Substitutions in an antibody Fv modelled against the ASCH domain-containing protein of Fumia xinanensis

Target, ASCH domain-containing protein: MKTIEMHLLPAPFEQIKSGKKQIEIRLYDEKRRKICVGDTIVFSKLPHKTEQLTTVVTDLSCFPTFRMLLEAFPAEQFGFENVTMEEMLEEIYEIYPCERERQWGVLSIHLKCE

Starting Fv, numbered sequentially along each chain: VH: EVQLVESGGGLVKPGGSLKLSCTASGFPLSKYNMSWVRQTPEKRLEWVAFISRREDIKYYPDTVKGRFTISRDNAENTLYLQMSSLKSEDTAIYYCARDTSTPDAYWGLGTTLTVSS VL: DIQMTQSPSSLSASLGGRVTITCKASQDVDYYLAWYQHKPGKGPRLLIHYTDILVPGIPSRFSGSGSGRDYSFSISNLEPEDVATYYCLQYELLLSFGAGTKLELK

Predicted structure:
Amino acid sequence: MKTIEMHLLPAPFEQIKSGKKQIEIRLYDEKRRKICVGDTIVFSKLPHKTEQLTTVVTDLSCFPTFRMLLEAFPAEQFGFENVTMEEMLEEIYEIYPCERERQWGVLSIHLKCE
Amino acid sequence: EVQLVESGGGLVKPGGSLKLSCTASGFPLSKYNMSWVRQTPEKRLEWVAFISRREDIKYYPDTVKGRFTISRDNAENTLYLQMSSLKSEDTAIYYCARDTSTPDAYWGLGTTLTVSS
Amino acid sequence: DIQMTQSPSSLSASLGGRVTITCKASQDVDYYLAWYQHKPGKGPRLLIHYTDILVPGIPSRFSGSGSGRDYSFSISNLEPEDVATYYCLQYELLLSFGAGTKLELK
Repeated sequence: MKTIEMHLLPAPFEQIKSGKKQIEIRLYDEKRRKICVGDTIVFSKLPHKTEQLTTVVTDLSCFPTFRMLLEAFPAEQFGFENVTMEEMLEEIYEIYPCERERQWGVLSIHLKCE
Repeated sequence: EVQLVESGGGLVKPGGSLKLSCTASGFPLSKYNMSWVRQTPEKRLEWVAFISRREDIKYYPDTVKGRFTISRDNAENTLYLQMSSLKSEDTAIYYCARDTSTPDAYWGLGTTLTVSS
Repeated sequence: DIQMTQSPSSLSASLGGRVTITCKASQDVDYYLAWYQHKPGKGPRLLIHYTDILVPGIPSRFSGSGSGRDYSFSISNLEPEDVATYYCLQYELLLSFGAGTKLELK
């Protein structure tokens, strides 16, 4: 078991803290390939990082694309409400380049607050 | 054609106030994150304000927090930077920037603010 | 606050040559690292985003690499139009620029 440090914007941070959001989405880069079920992820709330949230990884799933990942689970578990698939993808591609999606694939990280 | 035109710069005494404008054309301002970034006389680039595209979430570095306010008027397609309590170290060329970290990044030519006695 | 330490502050190189500029972040920036070119009288120009992805229209002689805290930017086959100041930008936690590297030709 190891501890991994990551960051979240305020809205996703509060959603995980409240239990509304259980799945975090990332590119499956070199750092994320090292995450294992049972690991601890400590999230810091951007931009000031004065608030933290400790979570445990309960499950991991890899997908070739964000579309496939988003289709695999209810939208509510990602923290999306009242949005279309295309709107969700638009927000995701503002953060993650589609070139990296093709290069690395994507990862769903299932979380439980401690 | 995408354009960002900054205006409102000038000479101001320390402690003064000034409002910069950035008029966008060729794209709807409401669809992009916008920033103000300044270049100091030492040629350093410093980010000074950010406003998000949908919820107008605003961020500032500590150096200007409480003194600078970013805002926009989507109907006029114009971004603003209200500056107060100006200091000599605020002397810079101020750029209006559309996104900063995606291929849609675009910057104006800047407007110069000089803060001097 | 993430501080970016950019090296060198200036450099001089020959046409057709190669230069490398580095940036070290005060903490892990998870590939959220961009490279800008800035010439006097013009707006800054984004060359590379997300560590190593060229913006469309930017020549392939520009390249980037790195991970974690340590990032590099290289220009090969230097041309006269490459005379500029170059900046790294981290955008993992707010926005922070490196101090810049002024490139001149010999």

All structures and effects described here were predicted by computation, and none was verified by experiment.

1. The first trial put asparagine in place of VL Ile53 and glutamine in place of VL Leu93. The parent (the best design so far, here the starting Fv) had no reliable pose from which to read contacts. With both swapped in, the Fv ended up a weaker predicted binder. Its placement also remained uncertain, leaving the decline unexplained.

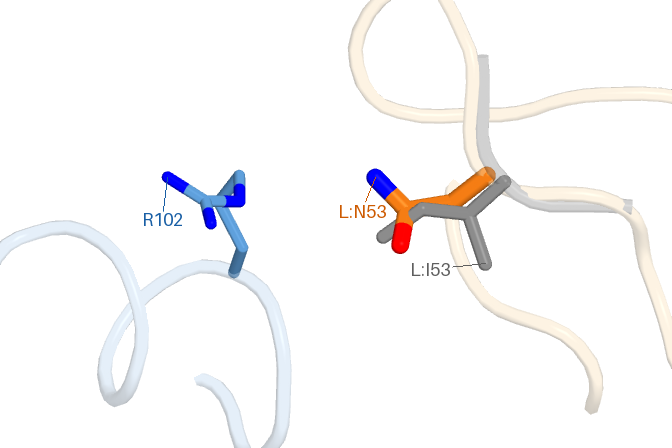
Asparagine in place of VL Ile53 near target Arg102, with the parent overlaid on the variant's pose (old side chain gray, new side chain orange, target residues blue). Only one of the repeated predictions is pictured each time, with dashes for its possible hydrogen bonds; the description keeps to bonds found in a majority of the models.

2. Asparagine was tried in place of VL Asp52 and tyrosine in place of VL Leu93; neither original residue had assignable contacts. Introducing the pair decreased predicted affinity for the target. This variant could not be positioned reliably either, and the parent was kept.

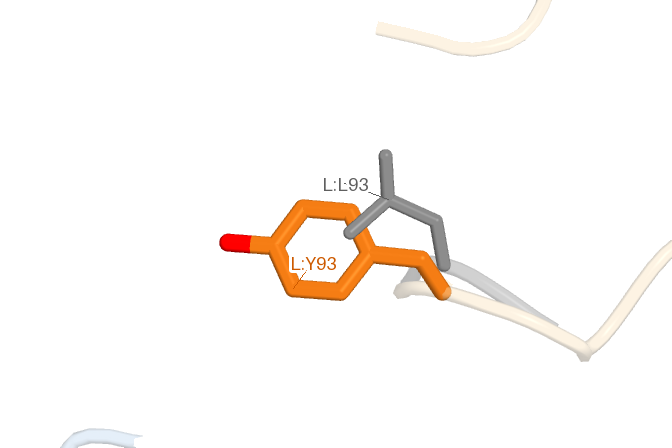
Tyrosine in place of VL Leu93, with the parent overlaid on the variant's pose and no target residue near enough to draw.

3. This trial combined tyrosine in place of VL Asp28, tryptophan in place of VL Asp30 and valine in place of VL Leu93, all at sites with undefined contacts. Predicted binding worsened. Two negative charges had been removed, but without a dependable pose their role could not be judged.

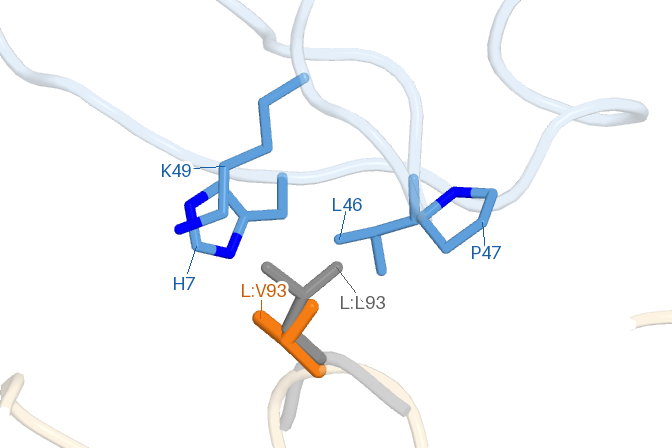
Valine in place of VL Leu93, with target His7, Leu46, Pro47 and Lys49.

4. The starting Fv, its contacts still unknown, received leucine in place of both VL Tyr31 and VL Tyr50, and tyrosine in place of VL Ile53. The result was a weaker predicted binder. No settled binding mode emerged to explain why.

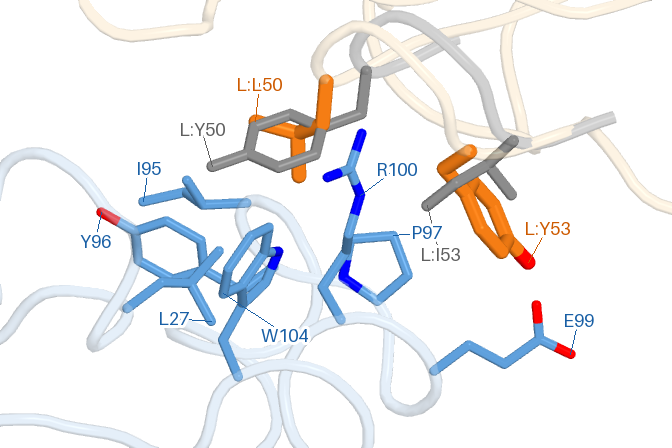
Leucine in place of VL Tyr50 and tyrosine in place of VL Ile53, with target residues including Leu27, Pro97, Arg100 and Trp104.

5. Phenylalanine was put in place of VL Tyr32, which had no established target partner. Introducing it greatly increased predicted affinity. The Fv now adopted a well-defined pose, with VL Phe32 against target Ile95 and Tyr96. Only a hydroxyl had been removed, suggesting that this hydrophobic patch suited a ring with no polar group to bury. The variant became the parent.

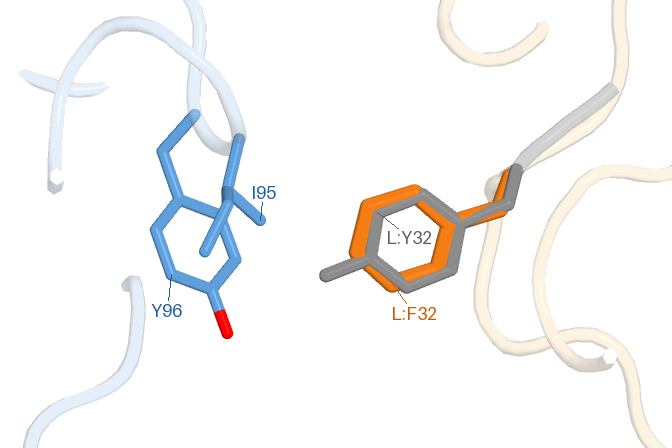
Phenylalanine in place of VL Tyr32, with target Ile95 and Tyr96.

6. Lysine was tried in place of VL Tyr50, leucine in place of VL Ile53 and phenylalanine in place of VL Leu93. VL Tyr50 had rested against target Leu27, Pro97, Arg100 and Trp104, VL Ile53 against target Pro97, Glu99 and Arg100, and VL Leu93 against target Leu46, Pro47 and Lys49. Predicted binding worsened sharply, and the defined pose was lost. Exchanging an aromatic ring for a positive charge beside target Arg100 was a plausible cause, although the substitutions were not separated.

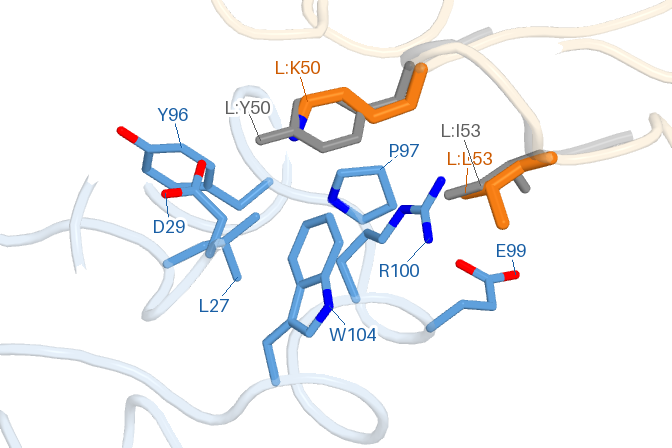
Lysine in place of VL Tyr50 and leucine in place of VL Ile53, with target residues including Leu27, Pro97, Glu99, Arg100 and Trp104.

7. Lysine was put in place of VH Arg53, which had formed a salt bridge with target Glu94. After the swap, the Fv was predicted to bind much like the parent. Lysine made the same bridge, so either positive side chain apparently served here. The substitution was not retained.

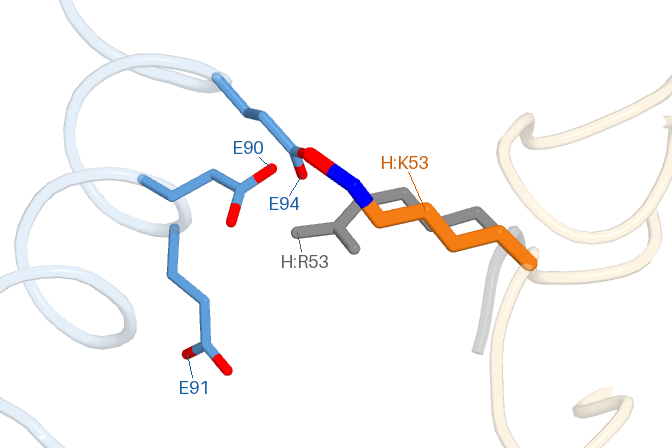
Lysine in place of VH Arg53, with target Glu90, Glu91 and Glu94.

8. Histidine in place of VH Asn33 was paired with leucine in place of VL Ile53. The asparagine had hydrogen-bonded to target Glu94, and the isoleucine had lain against target Pro97, Glu99 and Arg100. Introducing the pair increased predicted affinity. VL Leu53 kept the same neighbours, while VH His33 made no persistent target contact. Salt bridges appeared from VH Lys31 to target Glu90 and from VL Asp30 to target Arg26. Target Lys49 now met VL Gln27 instead of VL Leu93, and VH Lys65 lost its hydrogen bond to target His48. The benefit may therefore have come from a wider adjustment of the interface. Both substitutions were carried forward.

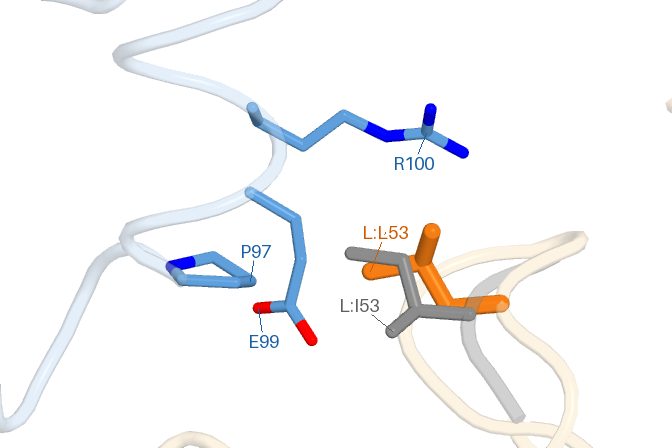
Leucine in place of VL Ile53, with target Pro97, Glu99 and Arg100.

9. Leucine was put in place of VL Tyr50 and glutamine in place of VL Asp52. The tyrosine had contacted target Leu27, Pro97, Arg100 and Trp104, and the aspartate had formed a salt bridge with that arginine. Modelled binding worsened greatly, and no reliable pose remained. The region around target Arg100 probably favored a broad ring, a countercharge or both.

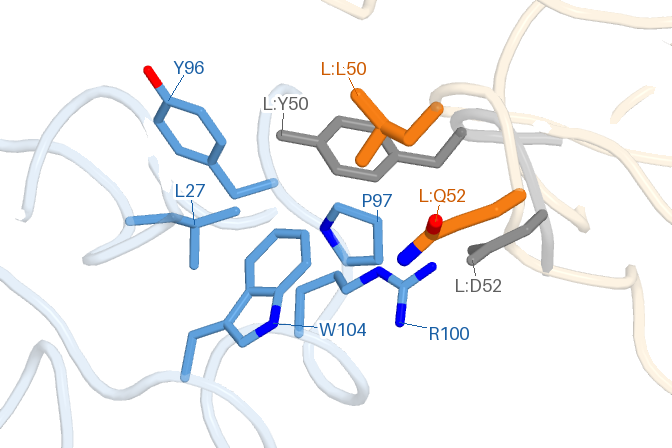
Leucine in place of VL Tyr50 and glutamine in place of VL Asp52, overlaid on the parent's pose, with target Leu27, Tyr96, Pro97, Arg100 and Trp104.

10. Phenylalanine was tried in place of VH Tyr59, whose side chain had rested on target Pro47. The Fv ended up a far weaker predicted binder. Phenylalanine still met that proline, and VH Arg54 gained a salt bridge with target Glu91, so the contacts did not explain the loss. The same hydroxyl removal that helped in trial 5 was costly at this site.

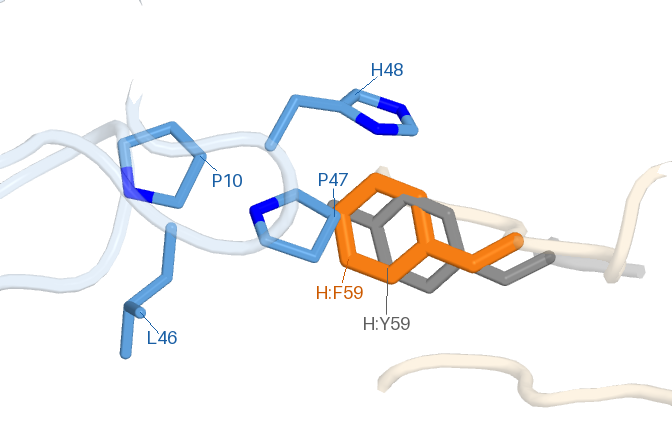
Phenylalanine in place of VH Tyr59, with target Pro10, Leu46, Pro47 and His48.

11. Histidine was put in place of both VH Lys31 and VH Arg53, with leucine in place of VL Asp30. VH Lys31 had paired with target Glu90, and VH Arg53 had only grazed target Glu91 in this parent. VL Asp30 had formed salt bridges with target Arg26 and Arg32 while lying near the like-charged target Asp29. Introducing these substitutions greatly decreased predicted affinity and left the pose uncertain. Lost charge pairing was a likely reason, since histidine is mostly neutral and leucine nonpolar, but no single substitution could be blamed.

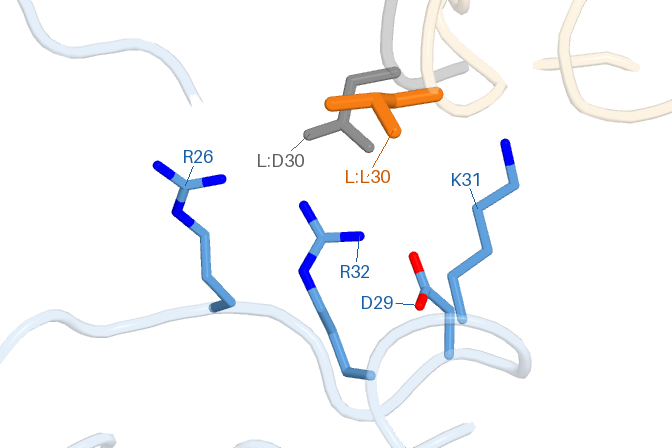
Leucine in place of VL Asp30, with target Arg26, Asp29, Lys31 and Arg32.

12. This trial combined histidine in place of VH Tyr59, valine in place of VL Phe32 and glutamate in place of VL Tyr50. On the target, these rings had respectively covered Pro47; Ile95 and Tyr96; and Leu27, Pro97, Arg100 and Trp104. Computed binding worsened severely, and the Fv could no longer be placed with confidence. The smaller or more polar side chains probably could not replace the combined aromatic packing.

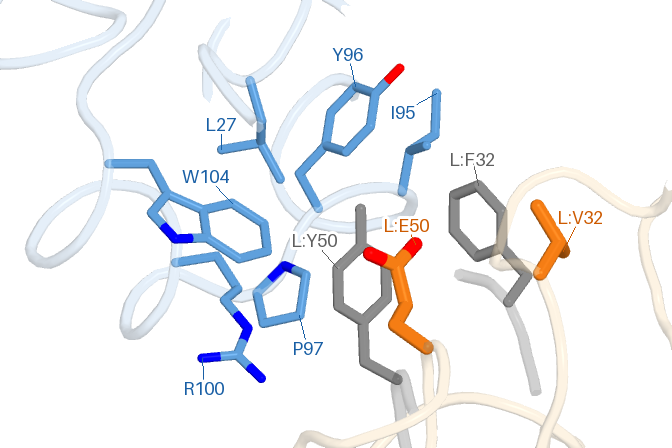
Glutamate in place of VL Tyr50 and valine in place of VL Phe32, overlaid on the parent's pose, with target Leu27, Ile95, Tyr96, Pro97, Arg100 and Trp104.

13. Glutamine was put in place of VH Tyr32, lysine in place of VH Arg53 and methionine in place of VL Leu93. The tyrosine had lacked a stable target contact, the arginine had brushed target Glu91, and the leucine had touched target Leu9, Leu46 and Pro47. With these swapped in, the Fv became a stronger predicted binder and the new parent. VH Gln32 also lacked a stable contact, VH Lys53 formed a salt bridge with target Glu94, and VL Met93 extended the existing packing to target Pro10. The recovered bridge and methionine's longer, flexible side chain may each have helped. Lysine alone had been neutral in trial 7, but there arginine already made the bridge.

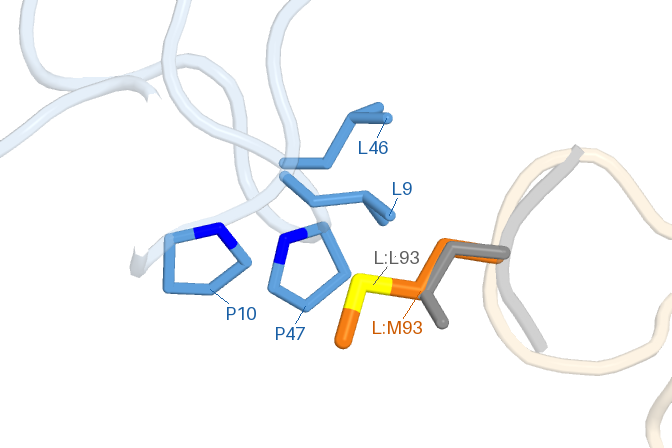
Methionine in place of VL Leu93, with target Leu9, Pro10, Leu46 and Pro47.

14. Isoleucine was put back in place of VL Leu53, which had contacted target Pro97, Glu99 and Arg100. Introducing it left predicted affinity essentially unchanged, and the parent was kept. The local contacts persisted. VH Tyr59 gained contact with target His48 and VL Tyr31 with target Trp104, while VH Ser101 lost its hydrogen bond to the target Tyr93 backbone and its packing against target Glu94. Either isomer seemed adequate, which pointed tentatively to VH His33 as the source of the gain in trial 8.

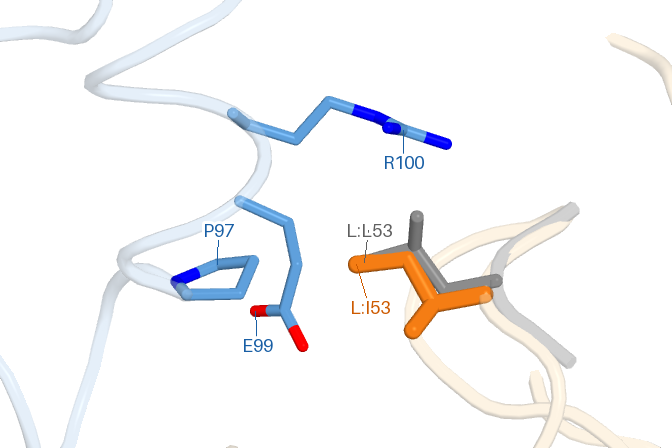
Isoleucine in place of VL Leu53, with target Pro97, Glu99 and Arg100.

15. Isoleucine was tried in place of VH Thr100, which had made only marginal contact with target Glu94. Predicted binding worsened. The isoleucine found no lasting partner, and although VL Met93 gained contact with target Lys49, VH Ser101 lost its hydrogen bonds to the backbone of target Tyr93 and Glu94. The threonine may have mattered by holding CDR-H3 in a shape that positioned the adjacent serine.

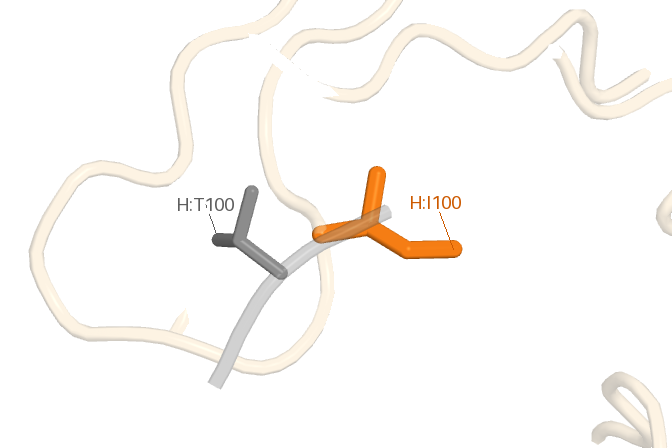
Isoleucine in place of VH Thr100, with the parent overlaid on the variant's pose and no target residue near enough to draw.

16. Lysine was put in place of VL Phe32, which had lain against target Ile95 and Tyr96, and tyrosine in place of VL Leu53, which had met target Pro97, Glu99 and Arg100. The Fv ended up a much weaker predicted binder. VL Lys32 scarcely reached target Ile95, and VL Tyr53 engaged only target Glu99, through packing and a hydrogen bond. Among other shifts, VH Ser101 traded a hydrogen bond to the target backbone at Tyr93 for one at Ile95, and VL Glu92 lost contact with target Leu46. Reduced hydrophobic packing at either or both substituted sites probably outweighed the new contacts.

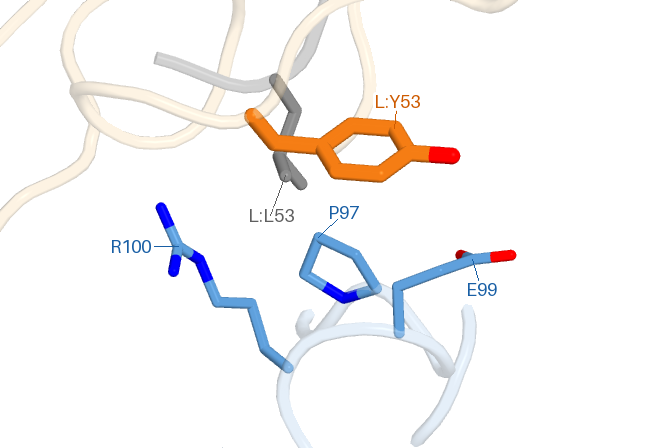
Tyrosine in place of VL Leu53, with target Pro97, Glu99 and Arg100.

17. Glutamate was tried in place of VL Gln27 and leucine in place of VL Asp30. The glutamine had packed against and hydrogen-bonded to target Lys49, and the aspartate had paired with target Arg32 close to target Asp29. Introducing both greatly decreased predicted affinity. VL Glu27 formed a salt bridge with target Lys49, but VL Leu30 only skimmed target His7, Lys31 and Arg32. Packing was also lost between VL Glu92 and target His7, and between VL Met93 and target Pro10. As in trial 11, leucine may have been ill-suited to this largely basic patch, although it was never tested alone.

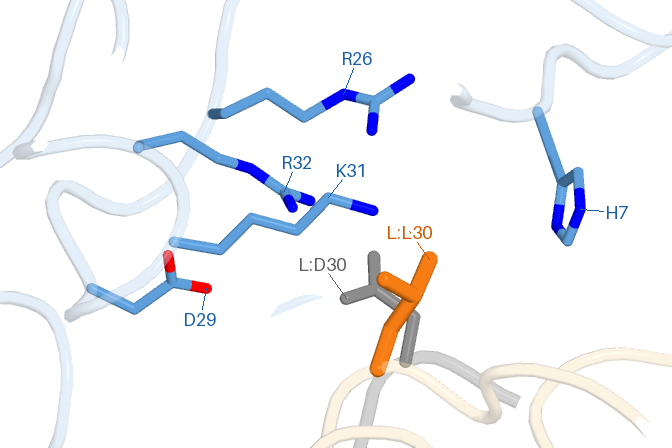
Leucine in place of VL Asp30, with target His7, Arg26, Asp29, Lys31 and Arg32.

The best design overall came from trial 13 and was predicted to bind far better than the starting Fv, with a confidently modelled interface. It carried VH Gln32, His33 and Lys53, and VL Phe32, Leu53 and Met93.

Final Fv: VH: EVQLVESGGGLVKPGGSLKLSCTASGFPLSKQHMSWVRQTPEKRLEWVAFISKREDIKYYPDTVKGRFTISRDNAENTLYLQMSSLKSEDTAIYYCARDTSTPDAYWGLGTTLTVSS VL: DIQMTQSPSSLSASLGGRVTITCKASQDVDYFLAWYQHKPGKGPRLLIHYTDLLVPGIPSRFSGSGSGRDYSFSISNLEPEDVATYYCLQYEMLLSFGAGTKLELK

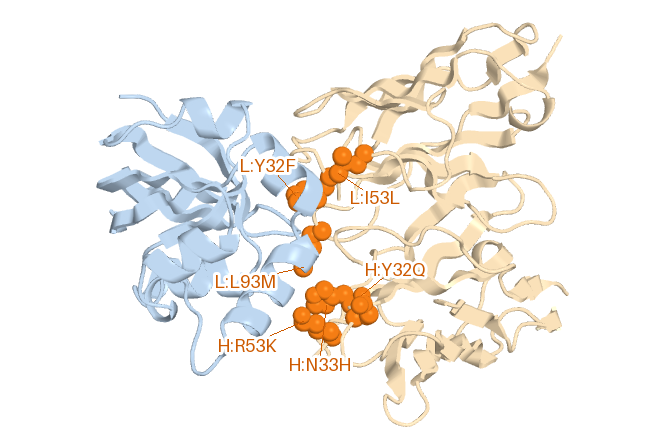
The whole final complex, with the target pale blue, the Fv pale orange and side chains that differ from the start as orange spheres.

The predictions favored hydrophobic packing by VL, flanked by complementary charges. The clearest preference was for phenylalanine at VL 32, against target Ile95 and Tyr96. Nearby, VL Tyr50 covered target Leu27, Pro97, Arg100 and Trp104, supported by either leucine or isoleucine at VL 53. A second patch, around target Pro47, accommodated VL Met93, VL Leu94 and VH Tyr59, where tyrosine was strongly preferred to phenylalanine.

Around these patches, the favored design set positive side chains at VH 31 and 53 opposite target Glu90 and Glu94, and aspartates at VL 28, 30 and 52 opposite target Lys31, Arg32 and Arg100. Hydrogen bonds joined VL Gln27 to target Lys49, VL Glu92 to target His7, and VH Ser101 to the backbone of target Tyr93 and Glu94. The predictions argued against isoleucine at VH 100 and, from combined substitutions only, against charged or aliphatic replacements for the rings at VL 32 and 50 and against neutralizing the residues that formed salt bridges.